Mutating a minibinder against Plasmodium IF-3

The starting design is a helical minibinder of 81 residues, modelled against Plasmodium translation initiation factor IF-3, possibly just one domain of it.

Target: MKQLKMKSENKTVKQLRITPRIGANDLLIKINSAKQFLIGRHRVKFILTLKGREYTNIENVKKIFNKISEELKPYGNSETMRHSGNVVSQLFNLKAKKKN

Starting design: NEEEEEEEEIRIGMRLFVAYMLIDQLRQAGGDERIIRRLQRRIVRAYRHNPRLLESLLEEIKEEVEKVIEEIKEEEYYEYN

Modelled complex:
């Protein structure tokens, strides 16, 4: 079993995949996983893949990302949303630690 | 031809989609509403008249989002110290 993750001082980026049709319970499960990852000092990236003409349902996708951002606000800092082809992603970085 | 036109239509639609997602992110982050409304008008004009402008406009919107996010990080730092 490899121990590479345990040797790094910088945590890897955890990826969480979602779809525009994700159910409310499934979304909450993924949000809770993201909270735990951020507490553990892992960065988190949500990845949403649009199929066909799902890009026309912008309001539903906006609601999903807004909920994610609101729930994760105490745990991490959102980065600028990015896209590539039919994939939309948003990275949540770690908050700065206070030095005292 | 129809295949090329359909691919271009999808590409334009995706750029429009991302532009509106970024506007929403900008508003949620507390961006200047005057800047946001100006960007929204430019998105509509680009889509209607010259969709090629959407790509450069996307980069401009991303830069505005990045600026606002960085301002939030700086405010959090000073509030803590």
């Amino acid at each position: 079993m490899k121990q590479l993750k345990m040797k790094s001082e910088n945590k890897t980026v955890k990826q969480l995949r979602i779809t525009p049709r994700i159910g409310a319970n499934d979304l909450l499960i993924k949000i809770n996983s993201a909270k735990q990852f951020l507490i553990g000092r892992h960065r988190v990236k949500f990845i949403l893949t649009l199929k066909g003409r799902e890009y026309t349902n912008i309001e539903n996708v906006k609601k999903i990302f807004n909920k994610i951002s609101e729930e994760l606000k105490p745990y991490g800092n959102s980065e600028t949303m990015r896209h590539s082809g039919n994939v939309v992603s948003q990275l949540f970085n770690l908050k700065a630690k206070k030095k005292n | 031809n129809e295949e090329e036109e359909e691919e271009e239509e999808i590409r334009i639609g995706m750029r429009l989609f991302v532009a509106y997602m970024l506007i929403d992110q900008l508003r949620q982050a507390g961006g200047d509403e005057r800047i946001i409304r100006r960007l929204q008008r430019r998105i509509v004009r680009a889509y209607r008249h010259n969709p090629r402008l959407l790509e450069s406009l996307l980069e401009e919107i991303k830069e505005e989002v990045e600026k606002v996010i960085e301002e939030i990080k700086e405010e959090e730092y000073y509030e803590y110290n």

The binder's first helix lays M14, F17 and M21 across a largely hydrophobic target surface formed by L50, Y55, I58, V61, F65, M81 and V88. Its third helix runs along the target loop bearing E79 and T80 and reaches toward the target's K95 and K98. Every structure and binding effect here is computed, and none is measured. Each step mutates the current lead, the best design so far, and mutated residues always belong to the binder.

1. What does L22->F/Y80->V do, given that L22 rests on target M81 and Y80 on target K98? Computed binding goes down sharply. The variant has no reliable placement on the target. Phenylalanine may be too bulky beside M81, but the shortened side chain at 80 could also be responsible.

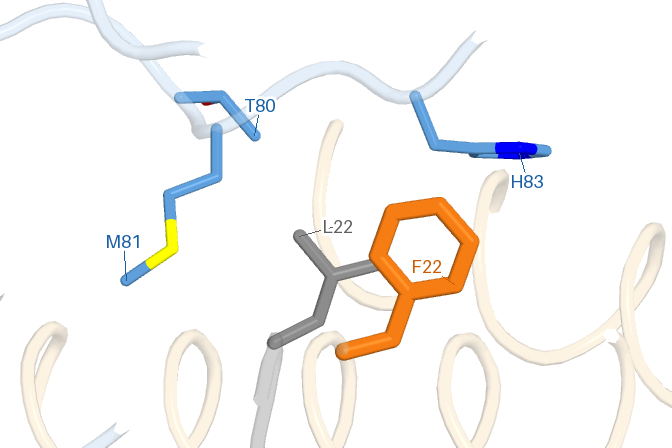
L22->F near target T80, M81 and H83, with the old side chain gray, the new one orange and target residues blue. Dashes in these pictures mark polar contacts in a single prediction; some don't hold up in repeat predictions, and the text doesn't count them.

2. F17 nestles among target L50, Y55, I58, V61 and V88, while binder K62 lies against target T80. How does F17->A/K62->Q fare? It is a far poorer predicted binder, with an uncertain pose. Alanine probably leaves empty the hydrophobic space that the ring filled, although the paired mutation prevents firm attribution.

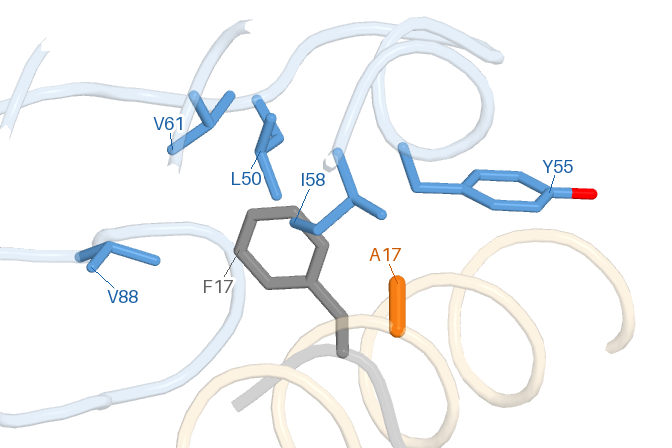
F17->A among target L50, Y55, I58, V61 and V88.

3. What about G13->R/K62->Q, where G13 grazes target Y55 and binder K62 meets target T80? The pair is predicted to be deleterious. No dependable pose emerges. Arginine may crowd a spot where glycine lets the helix approach closely, but glutamine's share is unknown.

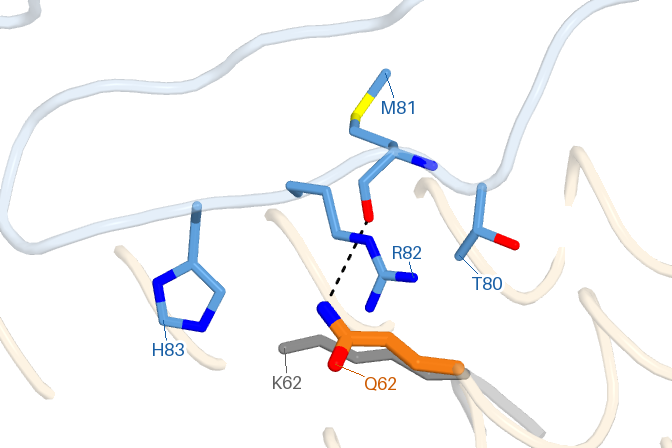
K62->Q beside target T80, M81, R82 and H83.

4. Q25 hydrogen-bonds to the backbone of target E79 and M81, and E76 forms a salt bridge with target K95. What follows from Q25->Y/E76->A? A large predicted loss, with no convincing complex. Glutamine's amide can both donate and accept bonds to exposed backbone, a pairing that tyrosine probably cannot reproduce. Alanine also cannot form the salt bridge.

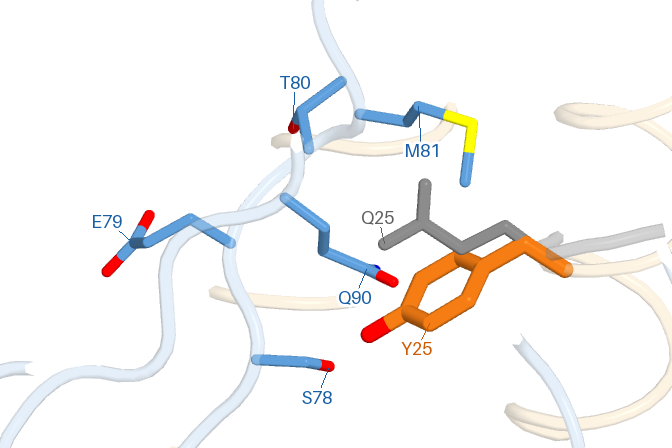
Q25->Y overlaid on the lead's pose, near target E79, T80 and M81.

5. M21 contacts target I58, V61, K62, F65 and M81, while D24 makes a salt bridge to target K62 and a hydrogen bond to target N66. What is the effect of M21->L/D24->F? Computed binding goes up greatly, and this becomes the current lead. L21 keeps methionine's partners except I58, and F24 lies against target K62 and N66. Leucine may fill the site with less flexibility, while the ring may cover lysine's hydrocarbon stem well enough to outweigh the lost polar bonds. Neither mutation is tested alone.

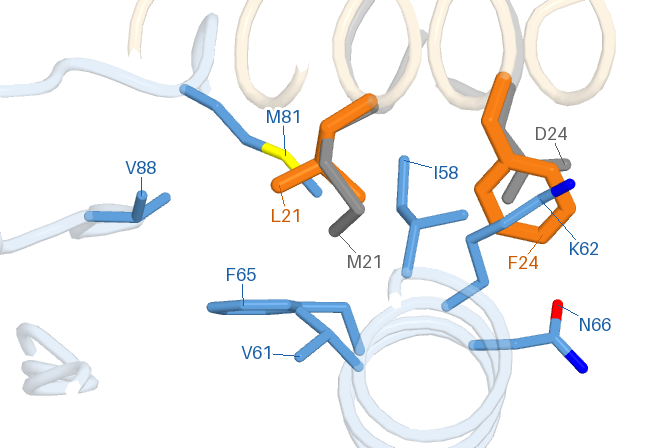
M21->L/D24->F facing target I58, V61, K62, F65, N66 and M81.

6. In this lead, F17 touches target L50, Y55, I58 and V61, and Y80 packs against target K98 and K99 and hydrogen-bonds to their backbone. How does F17->Y/Y80->Q compare? It is predicted to bind much worse. Its placement is uncertain. A hydroxyl could be costly to bury in the nonpolar site around 17, though the contacts at 80 may matter too.

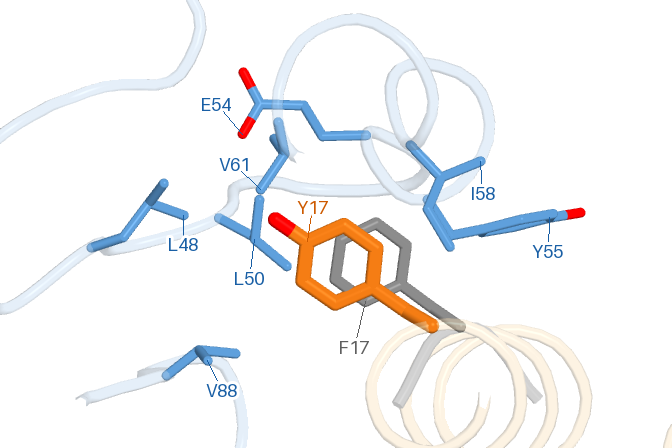
F17->Y among target L50, Y55, I58 and V61.

7. G13 skims target Y55, next to the hydrophobic patch under F17. What happens with G13->S/F17->S? Computed binding falls steeply, and the model cannot settle on a pose. Serine is small and polar, so it probably fails to cover the patch as phenylalanine does. Its effect at 13 cannot be separated out.

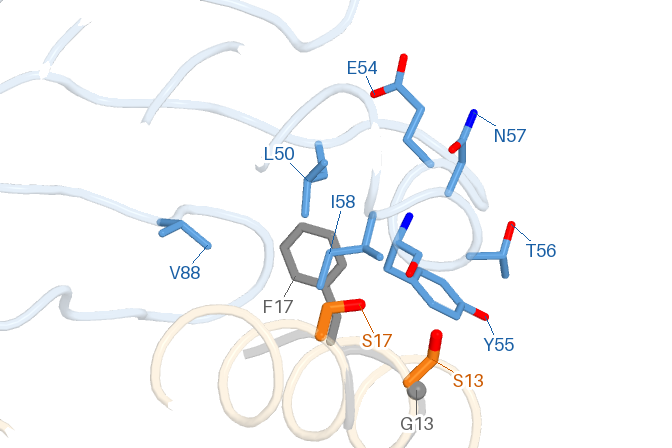
G13->S/F17->S overlaid on the lead's pose, near target L50, Y55 and I58.

8. How does F17->V/E66->D perform, with F17 on that same patch and E66 touching target T80 and forming a salt bridge with target R82? It is a poorer predicted binder. V17 still reaches target Y55 and I58 but loses L50 and V61. D66 keeps the salt bridge and hydrogen-bonds to T80, so the reduced packing at 17 is the likelier cause.

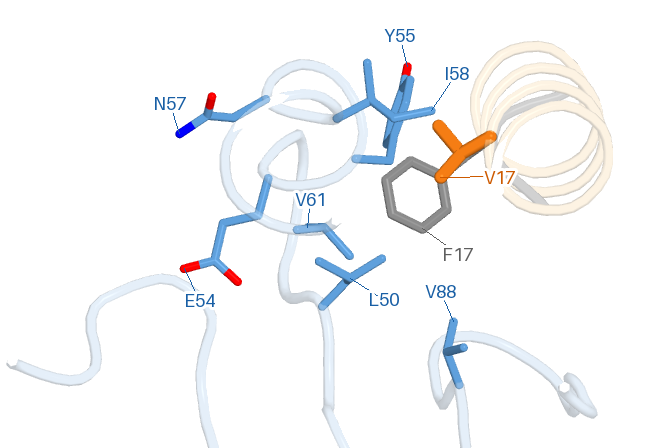
F17->V among target L50, Y55, I58 and V61.

9. E9 forms a salt bridge with target R53, and G13 sits just within reach of target Y55. What does E9->K/G13->L bring? The combination is predicted to be strongly deleterious, and no trustworthy pose remains. Lysine would turn attraction to R53 into repulsion, and leucine may crowd Y55. Every replacement of G13 accompanies a predicted loss, though always alongside another mutation.

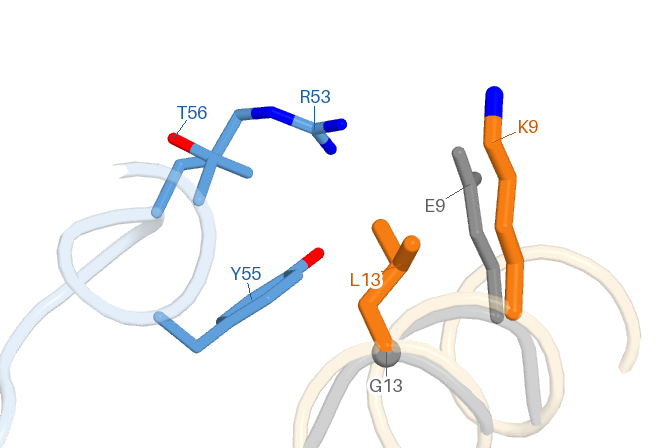
E9->K/G13->L overlaid on the lead's pose, near target R53, Y55 and T56.

10. Y20 brushes target I58, and K73 makes a salt bridge with target E79. Where does Y20->L/K73->E leave the design? Computed binding goes down a long way. L20 packs against I58, but E73 only grazes target N77. Binder L21 also loses target F65, and binder E66 loses target T80 and R82. Placing an acid near E79 probably pushes the third helix out of position.

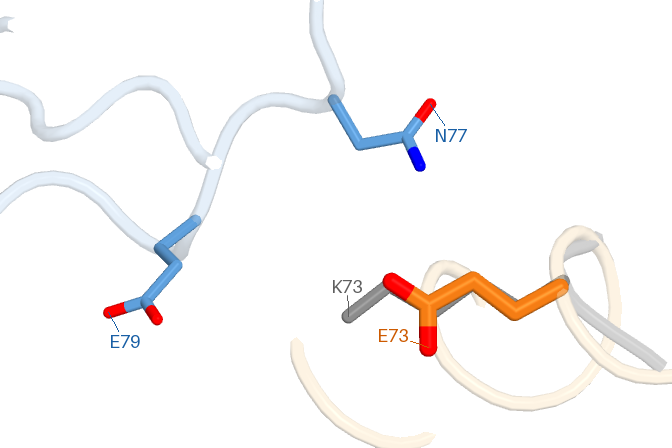
K73->E near target N77 and E79.

11. What comes of F17->I/E76->M, when F17 covers its hydrophobic patch and E76 only lightly touches target N77 and K95? It is predicted to bind far worse. I17 keeps the ring's partners and binder M14 gains some, but M76 finds no stable contact. Binder E66 loses its packing on target T80, and binder I69 and K73 lose target E79. A branched side chain in place of the flat ring may shift the whole binder, though the contacts do not show which mutation is responsible.

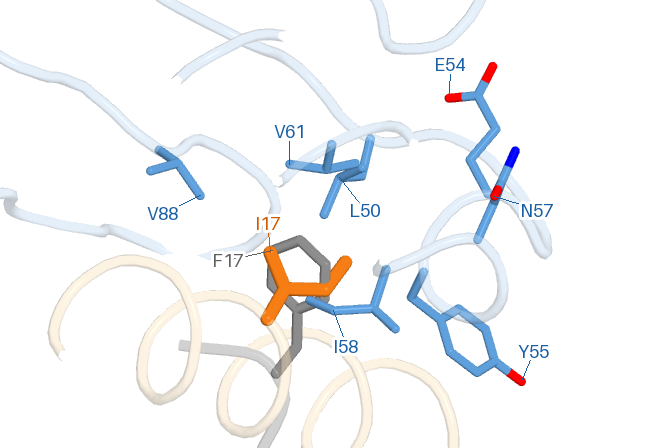
F17->I among target L50, Y55, I58 and V61.

12. Q25 bonds to the backbone of target E79 and M81, and L58 has a glancing contact with target H83. How does Q25->R/L58->F turn out? The predicted loss is large, and the pose is unreliable. Arginine's side chain donates hydrogen bonds but cannot accept them, so, like tyrosine, it may be a poor match for this backbone. Added bulk at 58 could contribute.

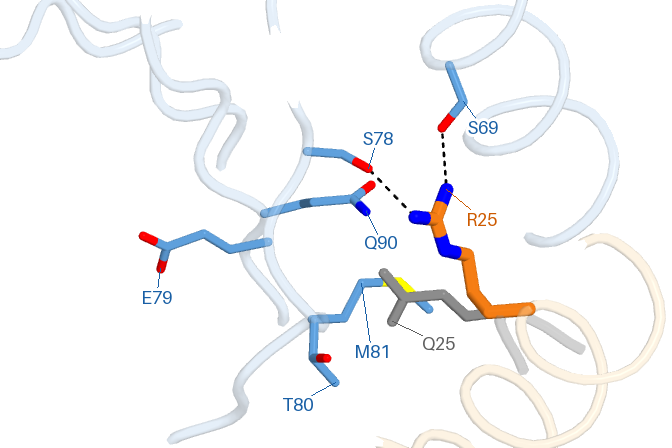
Q25->R near target S78, E79, T80 and M81.

13. L21 sits against target V61, K62, F65 and M81, and K73 pairs with target E79. What is expected of L21->I/K73->L? It is a much poorer predicted binder, with no well-defined placement. Leucine at 73 cannot form the salt bridge. Isoleucine also branches closer to the backbone than leucine or methionine, which may fit the site at 21 badly.

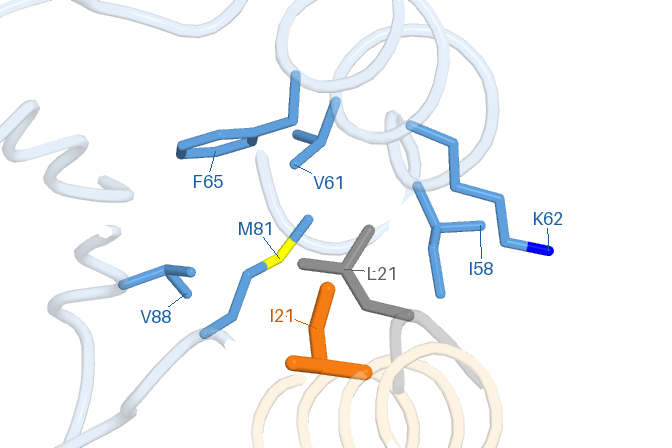
L21->I facing target V61, K62, F65 and M81.

14. Both I69 and K73 meet target E79, by packing and by a salt bridge respectively. What does I69->L/K73->R do? It is predicted to be beneficial and becomes the current lead. L69 still rests on E79. R73 keeps the salt bridge, packs against target N77 and hydrogen-bonds to the backbone of target S78, while binder E76 regains its bridge to target K95. Arginine's broad charged group plausibly engages more of the loop, although leucine may help as well.

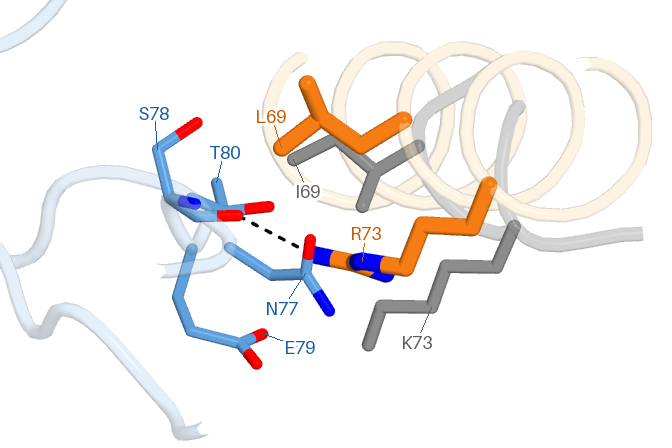
I69->L/K73->R along target N77, S78, E79 and T80.

15. L21 occupies the site lined by target V61, K62, F65 and M81, whereas Y77 has no lasting target contact. How does L21->E/Y77->A fare? Computed binding drops sharply, leaving no credible pose. Burying a carboxylate among mostly nonpolar side chains is the likely problem, even with target K62 nearby.

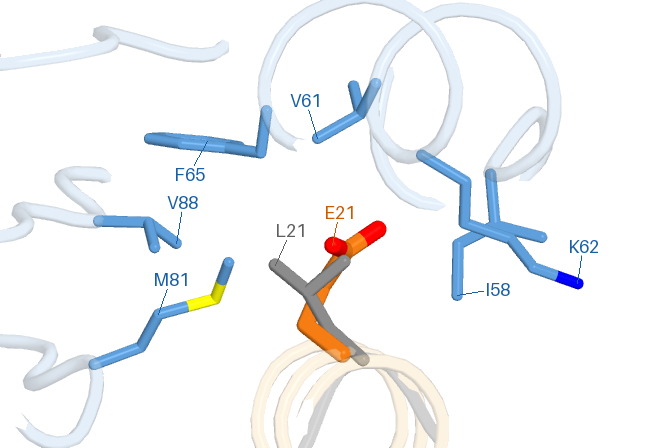
L21->E overlaid on the lead's pose, facing target V61, K62, F65 and M81.

16. Binder K62 touches target T80 near the positively charged target R82, and L69 leans on target E79. What results from K62->R/L69->E? The variant is predicted to bind worse. R62 has the same neighbors as lysine, but E69 only skims the loop. Binder R73 loses its bonds to target S78 and E79, and binder L21 trades target F65 for I58. Repulsion between E69 and target E79 may be loosening the loop contacts.

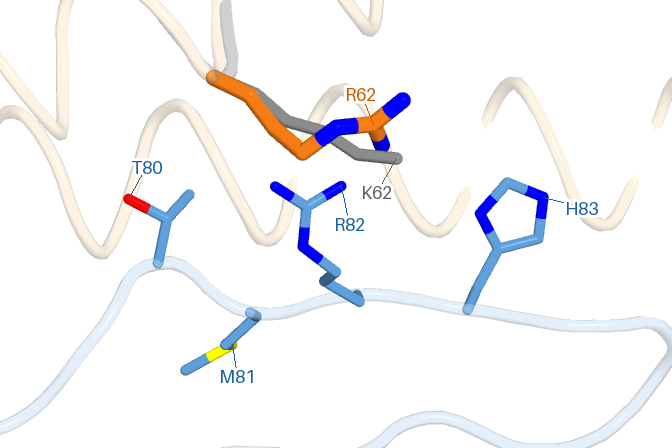
K62->R beside target T80, M81, R82 and H83.

17. With L22 on target M81 and L69 on target E79, what is the effect of L22->M/L69->V? A large predicted loss. M22 makes only faint contact with target T80 and M81, V69 merely grazes target S78, and binder R73 loses its backbone bond to S78. Both positions seem to pack less snugly, perhaps because methionine is more flexible and valine shorter.

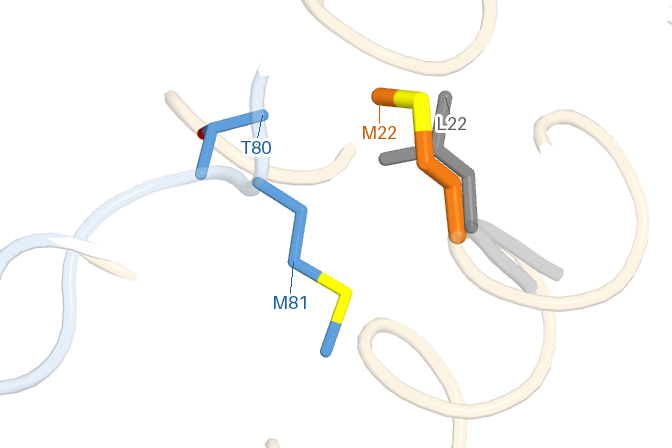
L22->M near target T80 and M81.

18. L58 just reaches target H83, and Y80 lies against target K98. How does L58->I/Y80->N compare? It is a better predicted binder and becomes the current lead. Binder I58 still only brushes H83, and N80 has little contact with K98, but binder K62 gains a hydrogen bond to H83. A subtle repositioning may be involved, as the mutated residues' own contacts do not explain the gain.

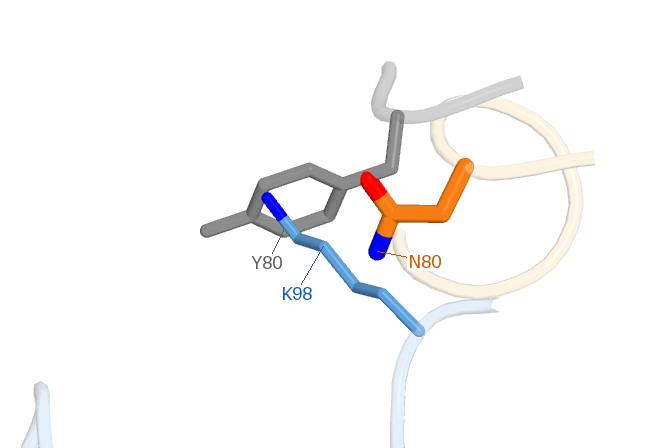
Y80->N near target K98.

19. Binder K62 now touches target T80, bonds to target H83 and sits near target R82, while V65 also meets T80. What does K62->Q/V65->T do? It is predicted to be neutral, so the current lead stays. Q62 hydrogen-bonds to R82 and the backbone of target M81, T65 keeps the T80 contact, and binder E55 and I58 engage H83. One polar arrangement seems to replace another of similar worth, which suggests that the partner mutations drove the predicted losses in steps 2 and 3.

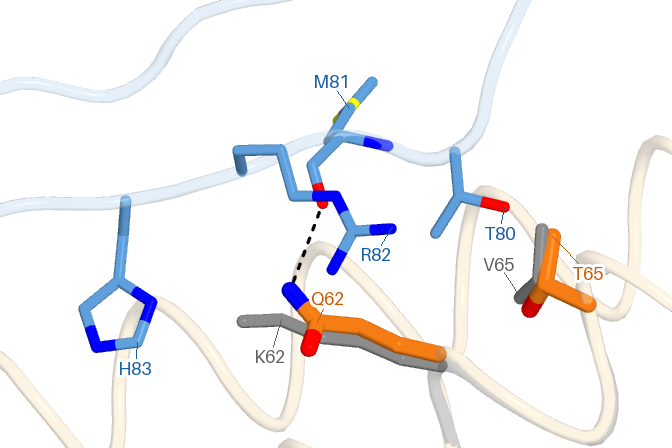
K62->Q/V65->T beside target T80, M81, R82 and H83.

The best design comes from step 18 and carries M21->L/D24->F/L58->I/I69->L/K73->R/Y80->N. It is predicted to bind far better than the start, with a confidently modelled interface.

Final design: NEEEEEEEEIRIGMRLFVAYLLIFQLRQAGGDERIIRRLQRRIVRAYRHNPRLLESLIEEIKEEVEKVLEEIREEEYYENN

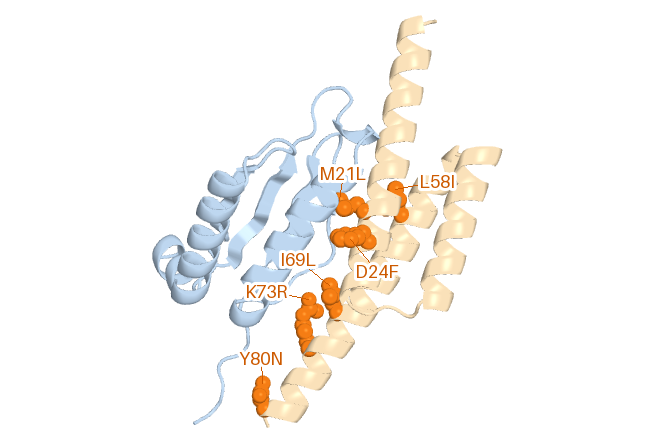
The final complex, with the target pale blue, the binder pale orange and side chains that differ from the start as orange spheres.

The predictions favor a hydrophobic face on the binder's first helix: phenylalanine at 17 against target L50, Y55, I58 and V61, leucine at 21 against target V61, F65 and M81, leucine at 22 on target M81, and phenylalanine at 24 over target K62 and N66. Along the target loop from N77 to M81, they favor glutamine at binder position 25 for backbone hydrogen bonds, leucine at 69 for packing, and a positive side chain at 73, with arginine in the best design. Binder positions 62 and 65 appear to tolerate some polar alternatives, and 80 need not be aromatic.

The predictions argue against replacing binder F17 or Q25, enlarging G13, putting a charged or beta-branched residue at 21, and placing like charges near target E79 or R53. Because every mutation is tested in a pair, these preferences remain inferences about predicted binding.